# Substitutions in an antibody Fv against an HMA domain-containing protein

The target was an HMA domain-containing protein from the Microgenomates group: MIKKTYKIKGMHCSSCPMLIEGELEDIGVKSRANYQKQIVEVEIEDERVTDEDIRQAVKRAGYEVEI

The starting Fv, numbered sequentially along each chain, was: VH: QVQLVQSGAEVKKPGSSVKVSCKASGGNFSESLIGWVRQAPGQGLEWVGSVLVVFRLTNYARKFQGRVTITADKSSNIAYMELTSLRFEDTAVYYCARPQDEEDDWGYQRGPGAMAVWGQGTTVTVSS VL: QSALTQPPSASGSPGQSVTISCTGTYNDIRSSDYVSWYQQHAGKVPKLMIFEVNKRPSGVPDRFSGSKSGNTASLTVSGLQAEDEADYYCSSFSLKTRLMVFGGGTKLTVL

Modelled complex:
Amino acid sequence: MIKKTYKIKGMHCSSCPMLIEGELEDIGVKSRANYQKQIVEVEIEDERVTDEDIRQAVKRAGYEVEI
Amino acid sequence: QVQLVQSGAEVKKPGSSVKVSCKASGGNFSESLIGWVRQAPGQGLEWVGSVLVVFRLTNYARKFQGRVTITADKSSNIAYMELTSLRFEDTAVYYCARPQDEEDDWGYQRGPGAMAVWGQGTTVTVSS
Amino acid sequence: QSALTQPPSASGSPGQSVTISCTGTYNDIRSSDYVSWYQQHAGKVPKLMIFEVNKRPSGVPDRFSGSKSGNTASLTVSGLQAEDEADYYCSSFSLKTRLMVFGGGTKLTVL
């Protein structure tokens, strides 16, 4: 199991985390997003899950990962 | 300190519609999830659907798809559930519910689907 | 589609412990931490007792506890009291769909 933190661009309300967390759950990734810090912490159990998979999930929620 | 107050009991004929209101006081209505749960006499709790108010995002349980519409008015802090083509088996108490606004020590939302606040319920009776 | 199976009834004597199970049909419980338990006394609205598997809202006594193992969640009521006699419902919540599924309920009788 790998833990990572990604910086997120575009969260503007306390409900934004649920959308991000929902898309990550859909690809088997447990996560917690923090609106005030503009981050998401993820737990990756499946080594097949890549940074690009994470970025695409965040993008489907309507947000972007910052590099 | 968050409260949900629902509209009064309704008696309806089969084939008609009902619209139940749920007025929120306290808390952050615009950034909450408002869920609707029903309970037929002597039966268990059944999820109807929800609205994530700020985005107006709705999802309905498959059983109600096509007959239910859930809306919210941010200016009045009222959510609504409308159920159409009423049947006898739609006789139930209808509740609105929402999570509490609570964050952990890291600022993460706790219990996003944990319905901590419930309205008093609205009895809808469908009879001819 | 998803259903949560609970025993229809449970019982215990004052001071004992009772455990109520909640088993998912698919991976509803195994794959999600958004499991809650609700208490409902006759004629009353449901009350949240446990959320996120094992967390208690403020004001819920610590004799109510939750856990999960595999695809089964459990509510344990220790030090059973007469006022614990009620119906108990488990639920799971999907973050993506924002849909909730309830168990069928367990009537807890205090002997």
């Amino acid at each position: 199991m790998i833990k990572k933190t990604y910086k997120i661009k575009g969260m503007h309300c306390s409900s934004c985390p649920m959308l991000i967390e929902g898309e990550l759950e859909d690809i088997g990734v447990k996560s917690r997003a923090n609106y005030q810090k503009q981050i998401v912490e993820v737990e990756i159990e499946d080594e097949r899950v890549t940074d690009e998979d994470i970025r695409q999930a965040v993008k489907r929620a309507g947000y972007e990962v910052e590099i | 300190q968050v409260q949900l107050v629902q509209s009064g009991a309704e008696v309806k004929k089969p084939g008609s519609s009902v619209k139940v209101s749920c007025k929120a006081s306290g808390g952050n209505f615009s950034e909450s999830l408002i869920g609707w749960v029903r309970q037929a006499p002597g039966q268990g709790l059944e999820w109807v659907g929800s609205v994530l108010v700020v985005f107006r995002l709705t999802n309905y349980a498959r059983k109600f798809q096509g007959r239910v519409t859930i809306t919210a008015d941010k200016s009045s802090n009222i959510a609504y559930m409308e159920l159409t083509s009423l049947r006898f088996e739609d006789t139930a108490v209808y509740y609105c519910a929402r999570p509490q606004d609570e964050e952990d020590d890291w600022g993460y939302q706790r219990g996003p689907g944990a319905m901590a606040v419930w309205g008093q319920g609205t009895t809808v009776t469908v009879s001819s | 589609q998803s259903a949560l199976t609970q025993p229809p009834s449970a019982s215990g004597s004052p001071g004992q412990s009772v455990t109520i199970s909640c088993t998912g049909t698919y991976n509803d419980i195994r794959s999600s931490d958004y499991v809650s338990w609700y208490q409902q006394h006759a004629g009353k609205v449901p009350k949240l007792m446990i959320f996120e598997v094992n967390k208690r809202p403020s004001g819920v006594p610590d004799r109510f506890s939750g856990s999960k193992s595999g695809n089964t969640a459990s509510l344990t009521v220790s030090g059973l009291q007469a006022e614990d006699e009620a119906d108990y419902y488990c639920s799971s919540f999907s973050l993506k769909t924002r849909l909730m599924v309830f168990g069928g309920g367990t009537k807890l009788t205090v002997l």

Every structure and binding outcome here came from computation rather than experiment.

## Arginine in place of heavy Gln109

We began in CDR-H3, with arginine in place of heavy Gln109. Set against the incumbent, the best design so far, this mutant was indistinguishable in predicted binding. Glutamine had only grazed target Ser14, whereas the longer arginine hydrogen-bonded to its backbone. That brought no clear benefit, so the starting design stayed.

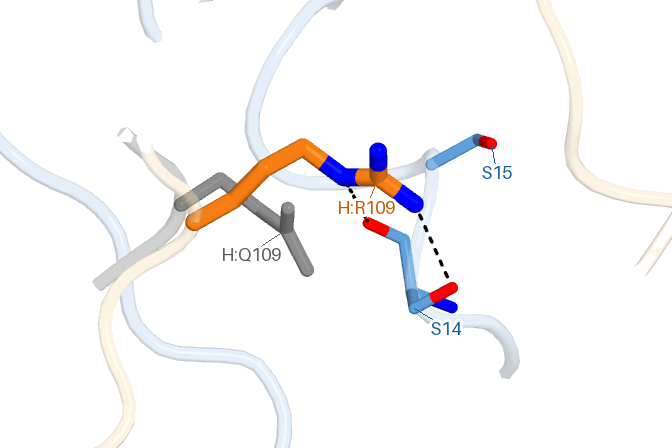
Arginine in place of heavy Gln109 by target Ser14 and Ser15, with the old side chain gray, the new one orange and target residues blue. Each close-up shows one of several predicted models, with close polar atoms joined by dashes; a bond that most other predictions lack is treated as absent in the text.

## Tyrosine in place of heavy Phe55

With tyrosine in place of heavy Phe55, in CDR-H2, recognition was predicted to deteriorate. Phenylalanine had rested against target Ser15 and Leu19. Tyrosine kept Leu19 and hydrogen-bonded to target Tyr63, but let go of Ser15. Perhaps accommodating the hydroxyl pulled the ring from a better seat.

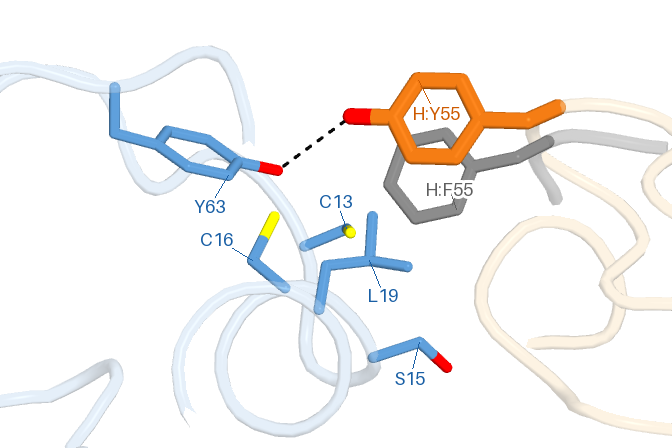
Tyrosine in place of heavy Phe55, with target Cys13, Ser15, Cys16, Leu19 and Tyr63.

## Asparagine in place of light Lys96

When we assessed asparagine in place of light Lys96, in CDR-L3, predicted binding was weaker than the incumbent's. Lysine had lain against target Gly22 and Asp26 and formed salt bridges with Glu23 and Asp26. The mutant could not be placed reliably, but a short, neutral side chain presumably served this acidic helix poorly.

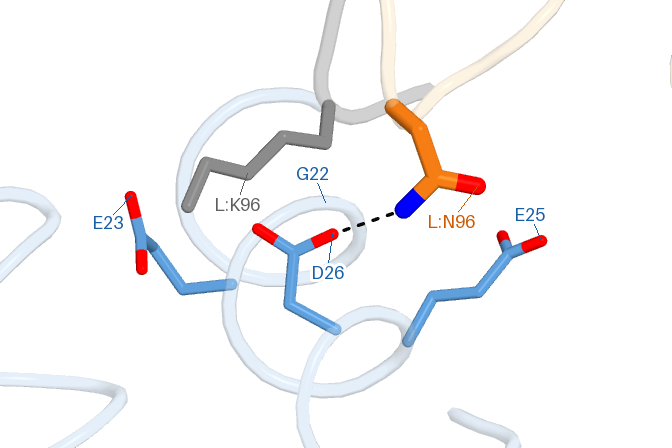
Asparagine in place of light Lys96, with target Gly22, Glu23, Glu25 and Asp26.

## Asparagine in place of light Tyr34

It seemed from the predictions that asparagine in place of light Tyr34, in CDR-L1, bound more strongly than the incumbent. Both side chains only brushed target Glu25, so the local contacts did not explain it. Elsewhere, heavy Leu33 settled against target Met18, hinting at an indirect effect of removing the ring. This mutant became the incumbent.

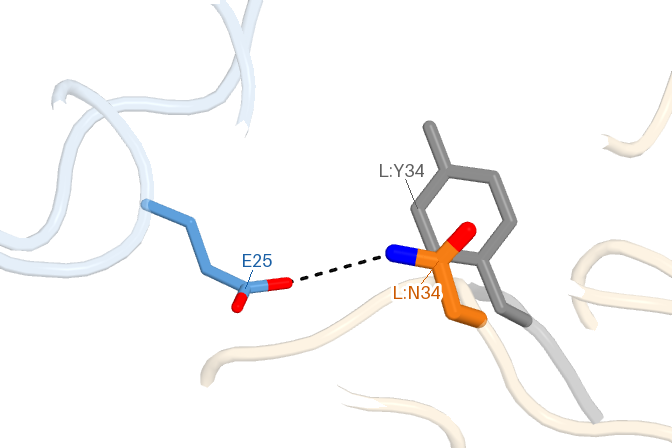
Asparagine in place of light Tyr34, with target Glu25.

## Arginine in place of heavy Gln109, alongside light Asn34

Arginine in place of heavy Gln109 was now set against the new incumbent, and its predicted binding was superior. Glutamine had no lasting contact here, while arginine again reached the backbone of target Ser14. Heavy Tyr108 regained a hydrogen bond to target Glu41 and light Leu95 met target Met18, though heavy Trp106 lost its packing against target Asn34, Ile39 and Glu41.

So the substitution's value apparently depended on its background. We carried it forward together with light Asn34.

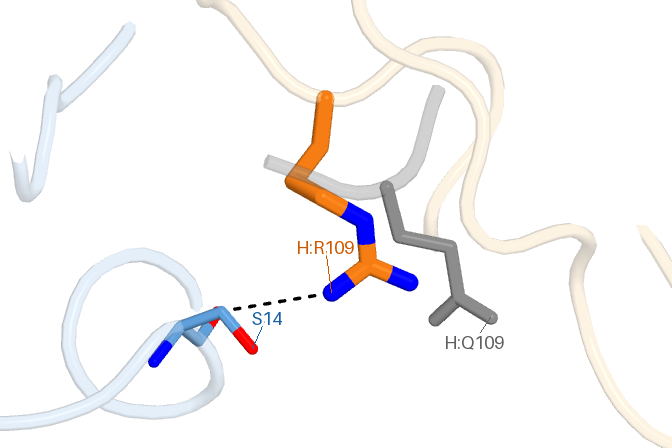
Arginine in place of heavy Gln109, with target Ser14.

## Tryptophan in place of heavy Leu57

Given tryptophan in place of heavy Leu57, in CDR-H2, recognition was expected to deteriorate sharply. Leucine had skimmed target Leu19, and tryptophan packed against it. But heavy Leu33, Leu52 and Phe55 lost target Met18, Ser15 and Cys13, respectively. Despite new contacts for heavy Leu52 and Arg109, the bulky ring probably disturbed more than it added.

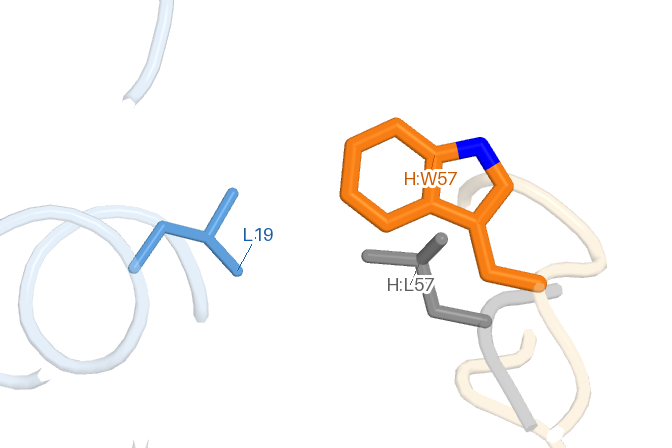
Tryptophan in place of heavy Leu57, with target Leu19.

## Tryptophan in place of light Phe93

For tryptophan in place of light Phe93, in CDR-L3, computed binding was far weaker than the incumbent's. Phenylalanine had leaned on target Met18; tryptophan held no stable contact. Light Leu95 also left Met18, and light Ser94 lost its hydrogen bond to target Glu25. The larger ring may have displaced the loop.

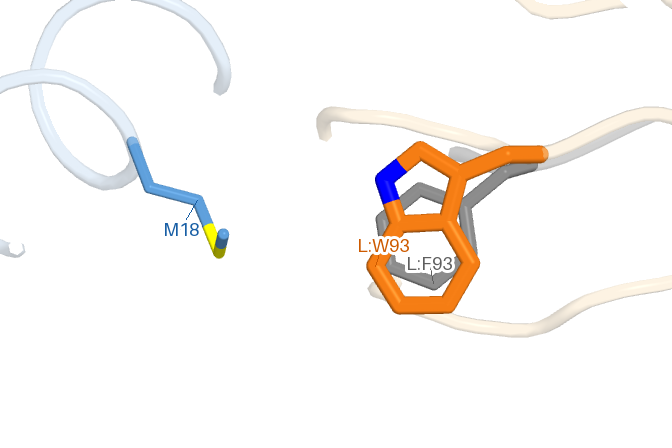
Tryptophan in place of light Phe93, with target Met18.

## Tyrosine in place of heavy Trp106

The mutant with tyrosine in place of heavy Trp106, in CDR-H3, seemed in the model to bind about as strongly as the incumbent. Both residues hydrogen-bonded to target Asn34 through their own backbone, which may explain why the ring mattered little. Heavy Leu52 slipped off target Ser15 without evident cost. Tryptophan stayed.

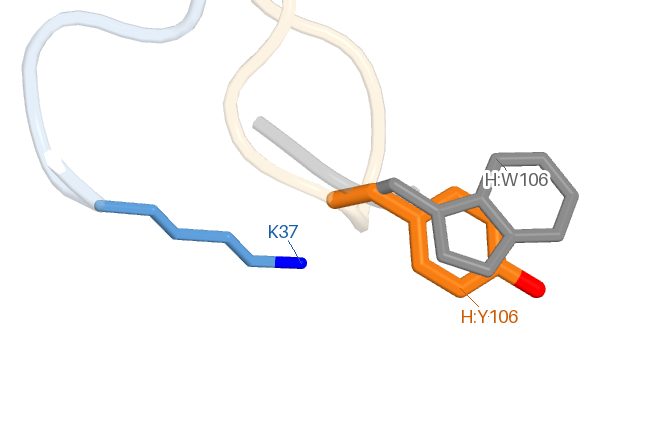
Tyrosine in place of heavy Trp106, with target Lys37.

## Leucine in place of heavy Phe55

Compared with the incumbent, leucine in place of heavy Phe55 gave far inferior predicted binding. Phenylalanine by now covered target Cys13, Ser15, Cys16 and Leu19, while leucine reached only Leu19. Light Ser94 and Lys96 also lost hydrogen bonds to target Glu25. Together with the tyrosine result, this suggested a preference for a broad ring without a polar tip.

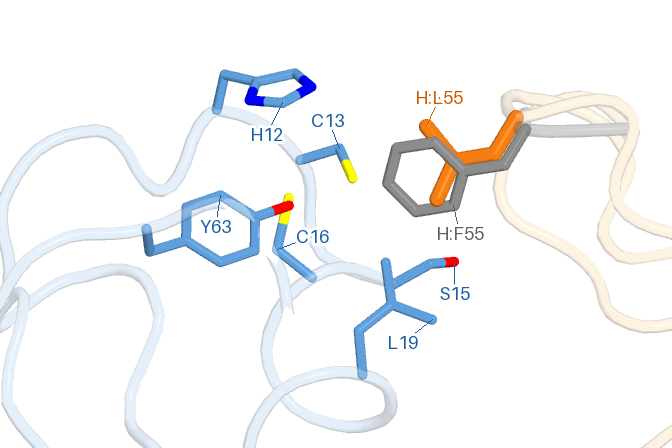
Leucine in place of heavy Phe55, with target His12, Cys13, Ser15, Cys16, Leu19 and Tyr63.

## Valine in place of light Phe93

Once valine stood in place of light Phe93, predicted recognition fell steeply. Valine lost target Met18 and only grazed Glu25. Heavy Pro112 picked up Met18, but heavy Tyr108 and light Lys96 lost hydrogen bonds to target Glu41 and Glu25. With both larger and smaller replacements faring badly, this position appeared to need a close fit.

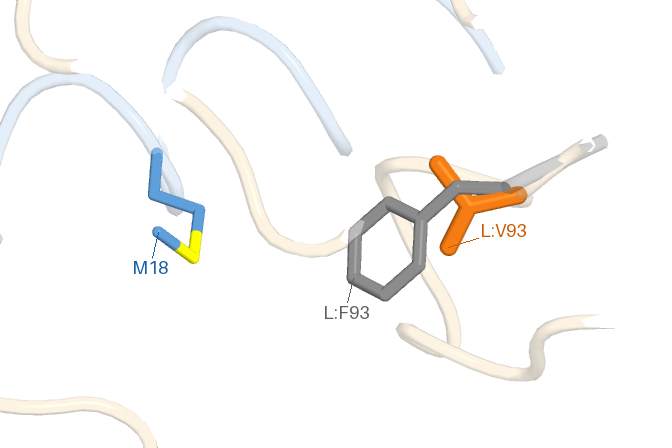
Valine in place of light Phe93, with target Met18.

## Glutamate in place of heavy Asp104

We next assessed glutamate in place of heavy Asp104, in CDR-H3, and computed weaker binding than the incumbent's. Aspartate had formed a salt bridge with target Arg32. Glutamate, equally charged but one carbon longer, kept no contact. Heavy Leu33 and light Leu95 also left target Met18, suggesting that the extra length shifted the wider fit.

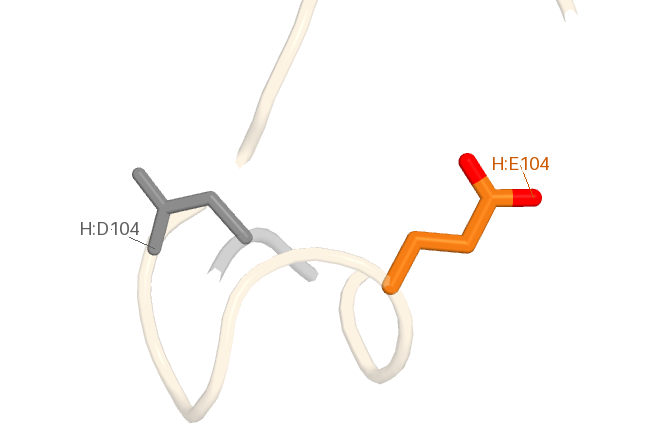
Glutamate in place of heavy Asp104, with the old binder laid onto the new pose and no target residue near enough to draw.

## Valine in place of heavy Leu52

Valine in place of heavy Leu52, in CDR-H2, appeared to bind far less strongly than the incumbent in the predictions. Leucine had touched target Ser15; the shorter valine met Met18 instead. That exchange hardly explained so large a drop, since the Ser15 contact had been lost harmlessly before.

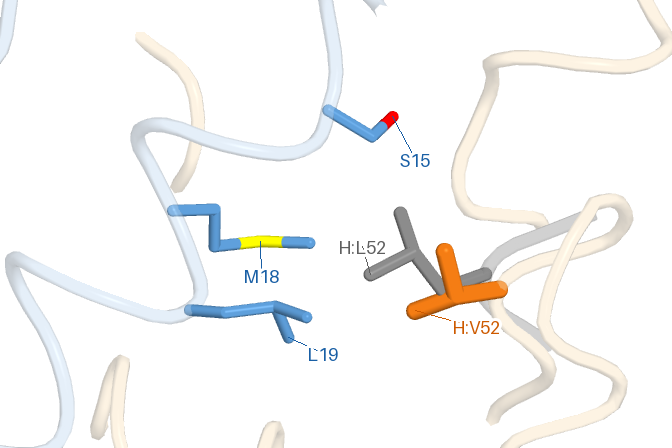
Valine in place of heavy Leu52, with target Ser15, Met18 and Leu19.

## Isoleucine in place of heavy Leu33

Against the incumbent, isoleucine in place of heavy Leu33, in CDR-H1, was inferior in modelled binding. Leucine's contact with target Met18 disappeared, as did heavy Leu52's with target Ser15. The two isomers are equally large and similarly greasy, so branching nearer the backbone was the likely problem.

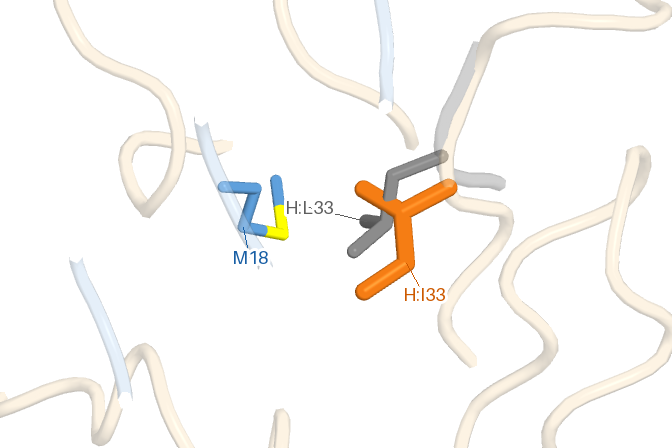
Isoleucine in place of heavy Leu33, with target Met18.

## Proline in place of light Leu95

With proline in place of light Leu95, in CDR-L3, recognition was expected to worsen. Leucine had packed against target Met18 and Glu21 while its backbone hydrogen-bonded to Glu25. Proline kept only Glu21, and heavy Leu33 also lost Met18. Proline's shorter reach and missing amide hydrogen plausibly both contributed.

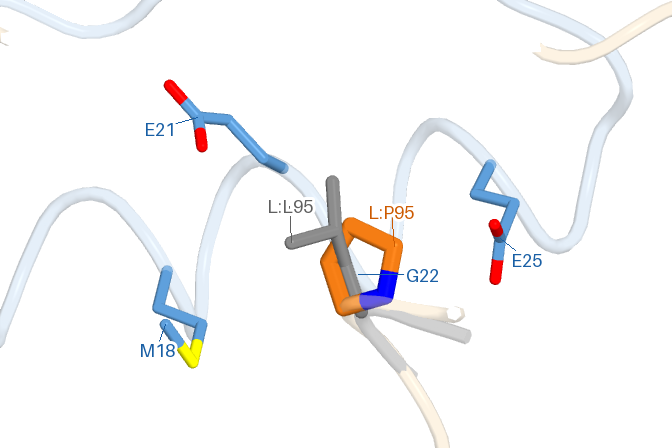
Proline in place of light Leu95, with target Met18, Glu21, Gly22 and Glu25.

## Asparagine in place of light Ser31

For asparagine in place of light Ser31, in CDR-L1, computed binding roughly matched the incumbent's. Serine had brushed target Lys30, and asparagine brushed Glu25, Gly28 and Lys30. Such glancing contacts probably contributed little either way, and serine stayed.

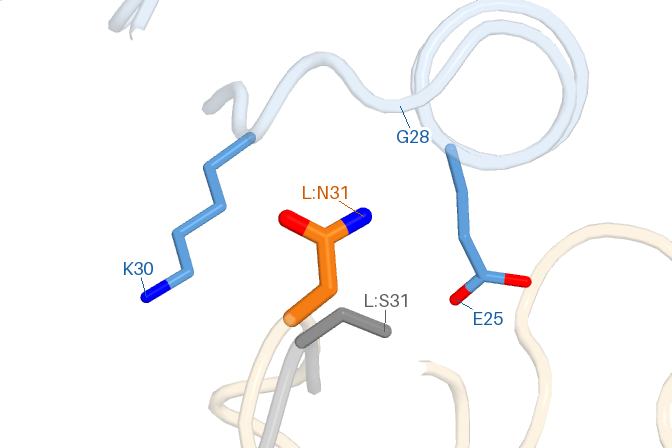
Asparagine in place of light Ser31, with target Glu25, Gly28 and Lys30.

## Aspartate in place of heavy Leu52

It seemed that aspartate in place of heavy Leu52 left predicted binding far weaker than the incumbent's. Leucine had sat against target Ser15, but this mutant had no dependable modelled arrangement. A charge near target Leu19 would probably be costly to bury. Since valine also fared badly, leucine's shape seemed to matter as well as its hydrophobicity.

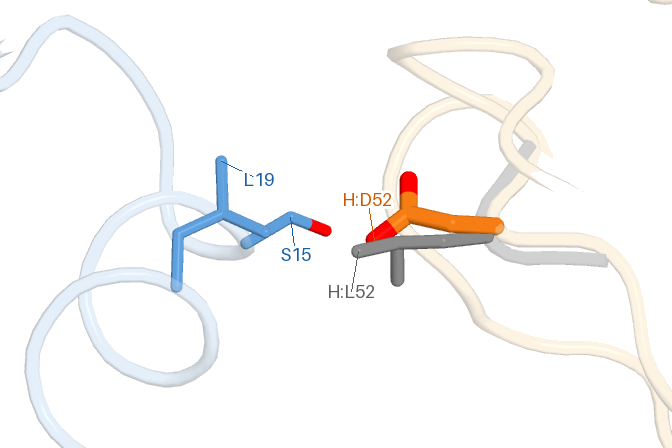
Aspartate in place of heavy Leu52, laid onto the earlier design's pose, with target Ser15 and Leu19.

## Tryptophan in place of light Asp33

Set beside the incumbent, tryptophan in place of light Asp33, in CDR-L1, was indistinguishable in predicted binding. It gave up aspartate's salt bridge to target Lys30, but packed against Lys30 and Arg32 and hydrogen-bonded to the backbone of target Ser31. Light Glu52 replaced heavy Asp104 as Arg32's salt-bridge partner, while light Lys55 brought a like charge close. Gains and losses apparently cancelled, and aspartate stayed.

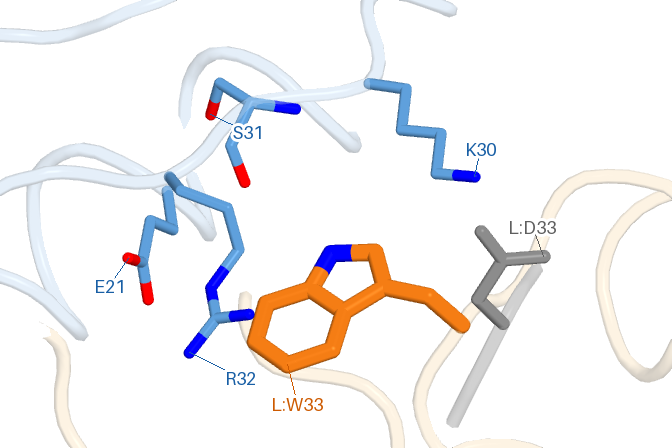
Tryptophan in place of light Asp33, with target Glu21, Lys30, Ser31 and Arg32.

## Leucine in place of heavy Arg109

Given leucine in place of heavy Arg109, predicted recognition deteriorated. Leucine's side chain could not replace arginine's hydrogen bond to the backbone of target Ser14, and made no lasting contact. Light Leu95 also lost target Met18, and light Lys55 approached the like-charged target Arg32. Considering glutamine too, this position seemed to favor a long hydrogen-bond donor.

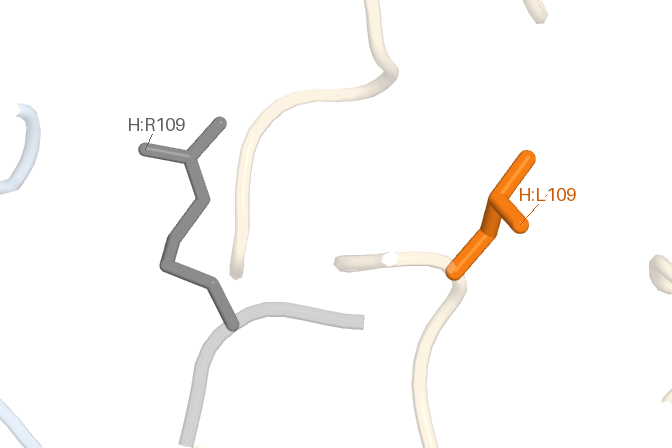
Leucine in place of heavy Arg109, with the old binder laid onto the new pose and no target residue near enough to draw.

## The final design and what the target wanted

The best design carried asparagine in place of light Tyr34 and arginine in place of heavy Gln109. It was predicted to bind far better than the start, with a confidently modelled interface.

Its sequence was: VH: QVQLVQSGAEVKKPGSSVKVSCKASGGNFSESLIGWVRQAPGQGLEWVGSVLVVFRLTNYARKFQGRVTITADKSSNIAYMELTSLRFEDTAVYYCARPQDEEDDWGYRRGPGAMAVWGQGTTVTVSS VL: QSALTQPPSASGSPGQSVTISCTGTYNDIRSSDNVSWYQQHAGKVPKLMIFEVNKRPSGVPDRFSGSKSGNTASLTVSGLQAEDEADYYCSSFSLKTRLMVFGGGTKLTVL

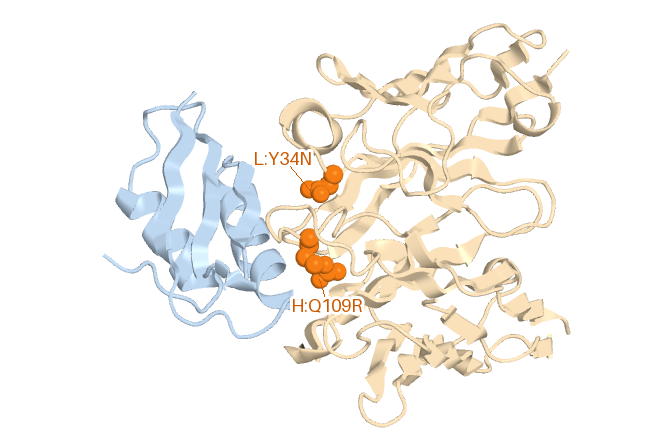
The whole final complex, with the target pale blue, the binder pale orange and the side chains that differ from the start as orange spheres.

The predictions favored closely fitted hydrophobic side chains along the target's helix: heavy Phe55 over target Cys13, Ser15, Cys16 and Leu19, heavy Leu52 at Ser15, and heavy Leu33, light Phe93 and light Leu95 around Met18.

Around that core, they favored positively charged light Lys96 against target Glu23 and Asp26, and the short acid heavy Asp104 against target Arg32. At target Ser14 they favored heavy Arg109, once light Tyr34 had become asparagine. Heavy Glu31 and Tyr108 supplied further hydrogen bonds, though neither was varied. Heavy Trp106, light Ser31 and light Asp33 each tolerated the one alternative tried.

What the predictions disfavored was extra bulk at heavy 57 or light 93, smaller side chains at heavy 52, heavy 55 or light 93, a hydroxyl on heavy Phe55, altered branching at heavy 33, proline at light 95, and loss of the charge at light 96. A new contact was not enough if the surrounding fit suffered.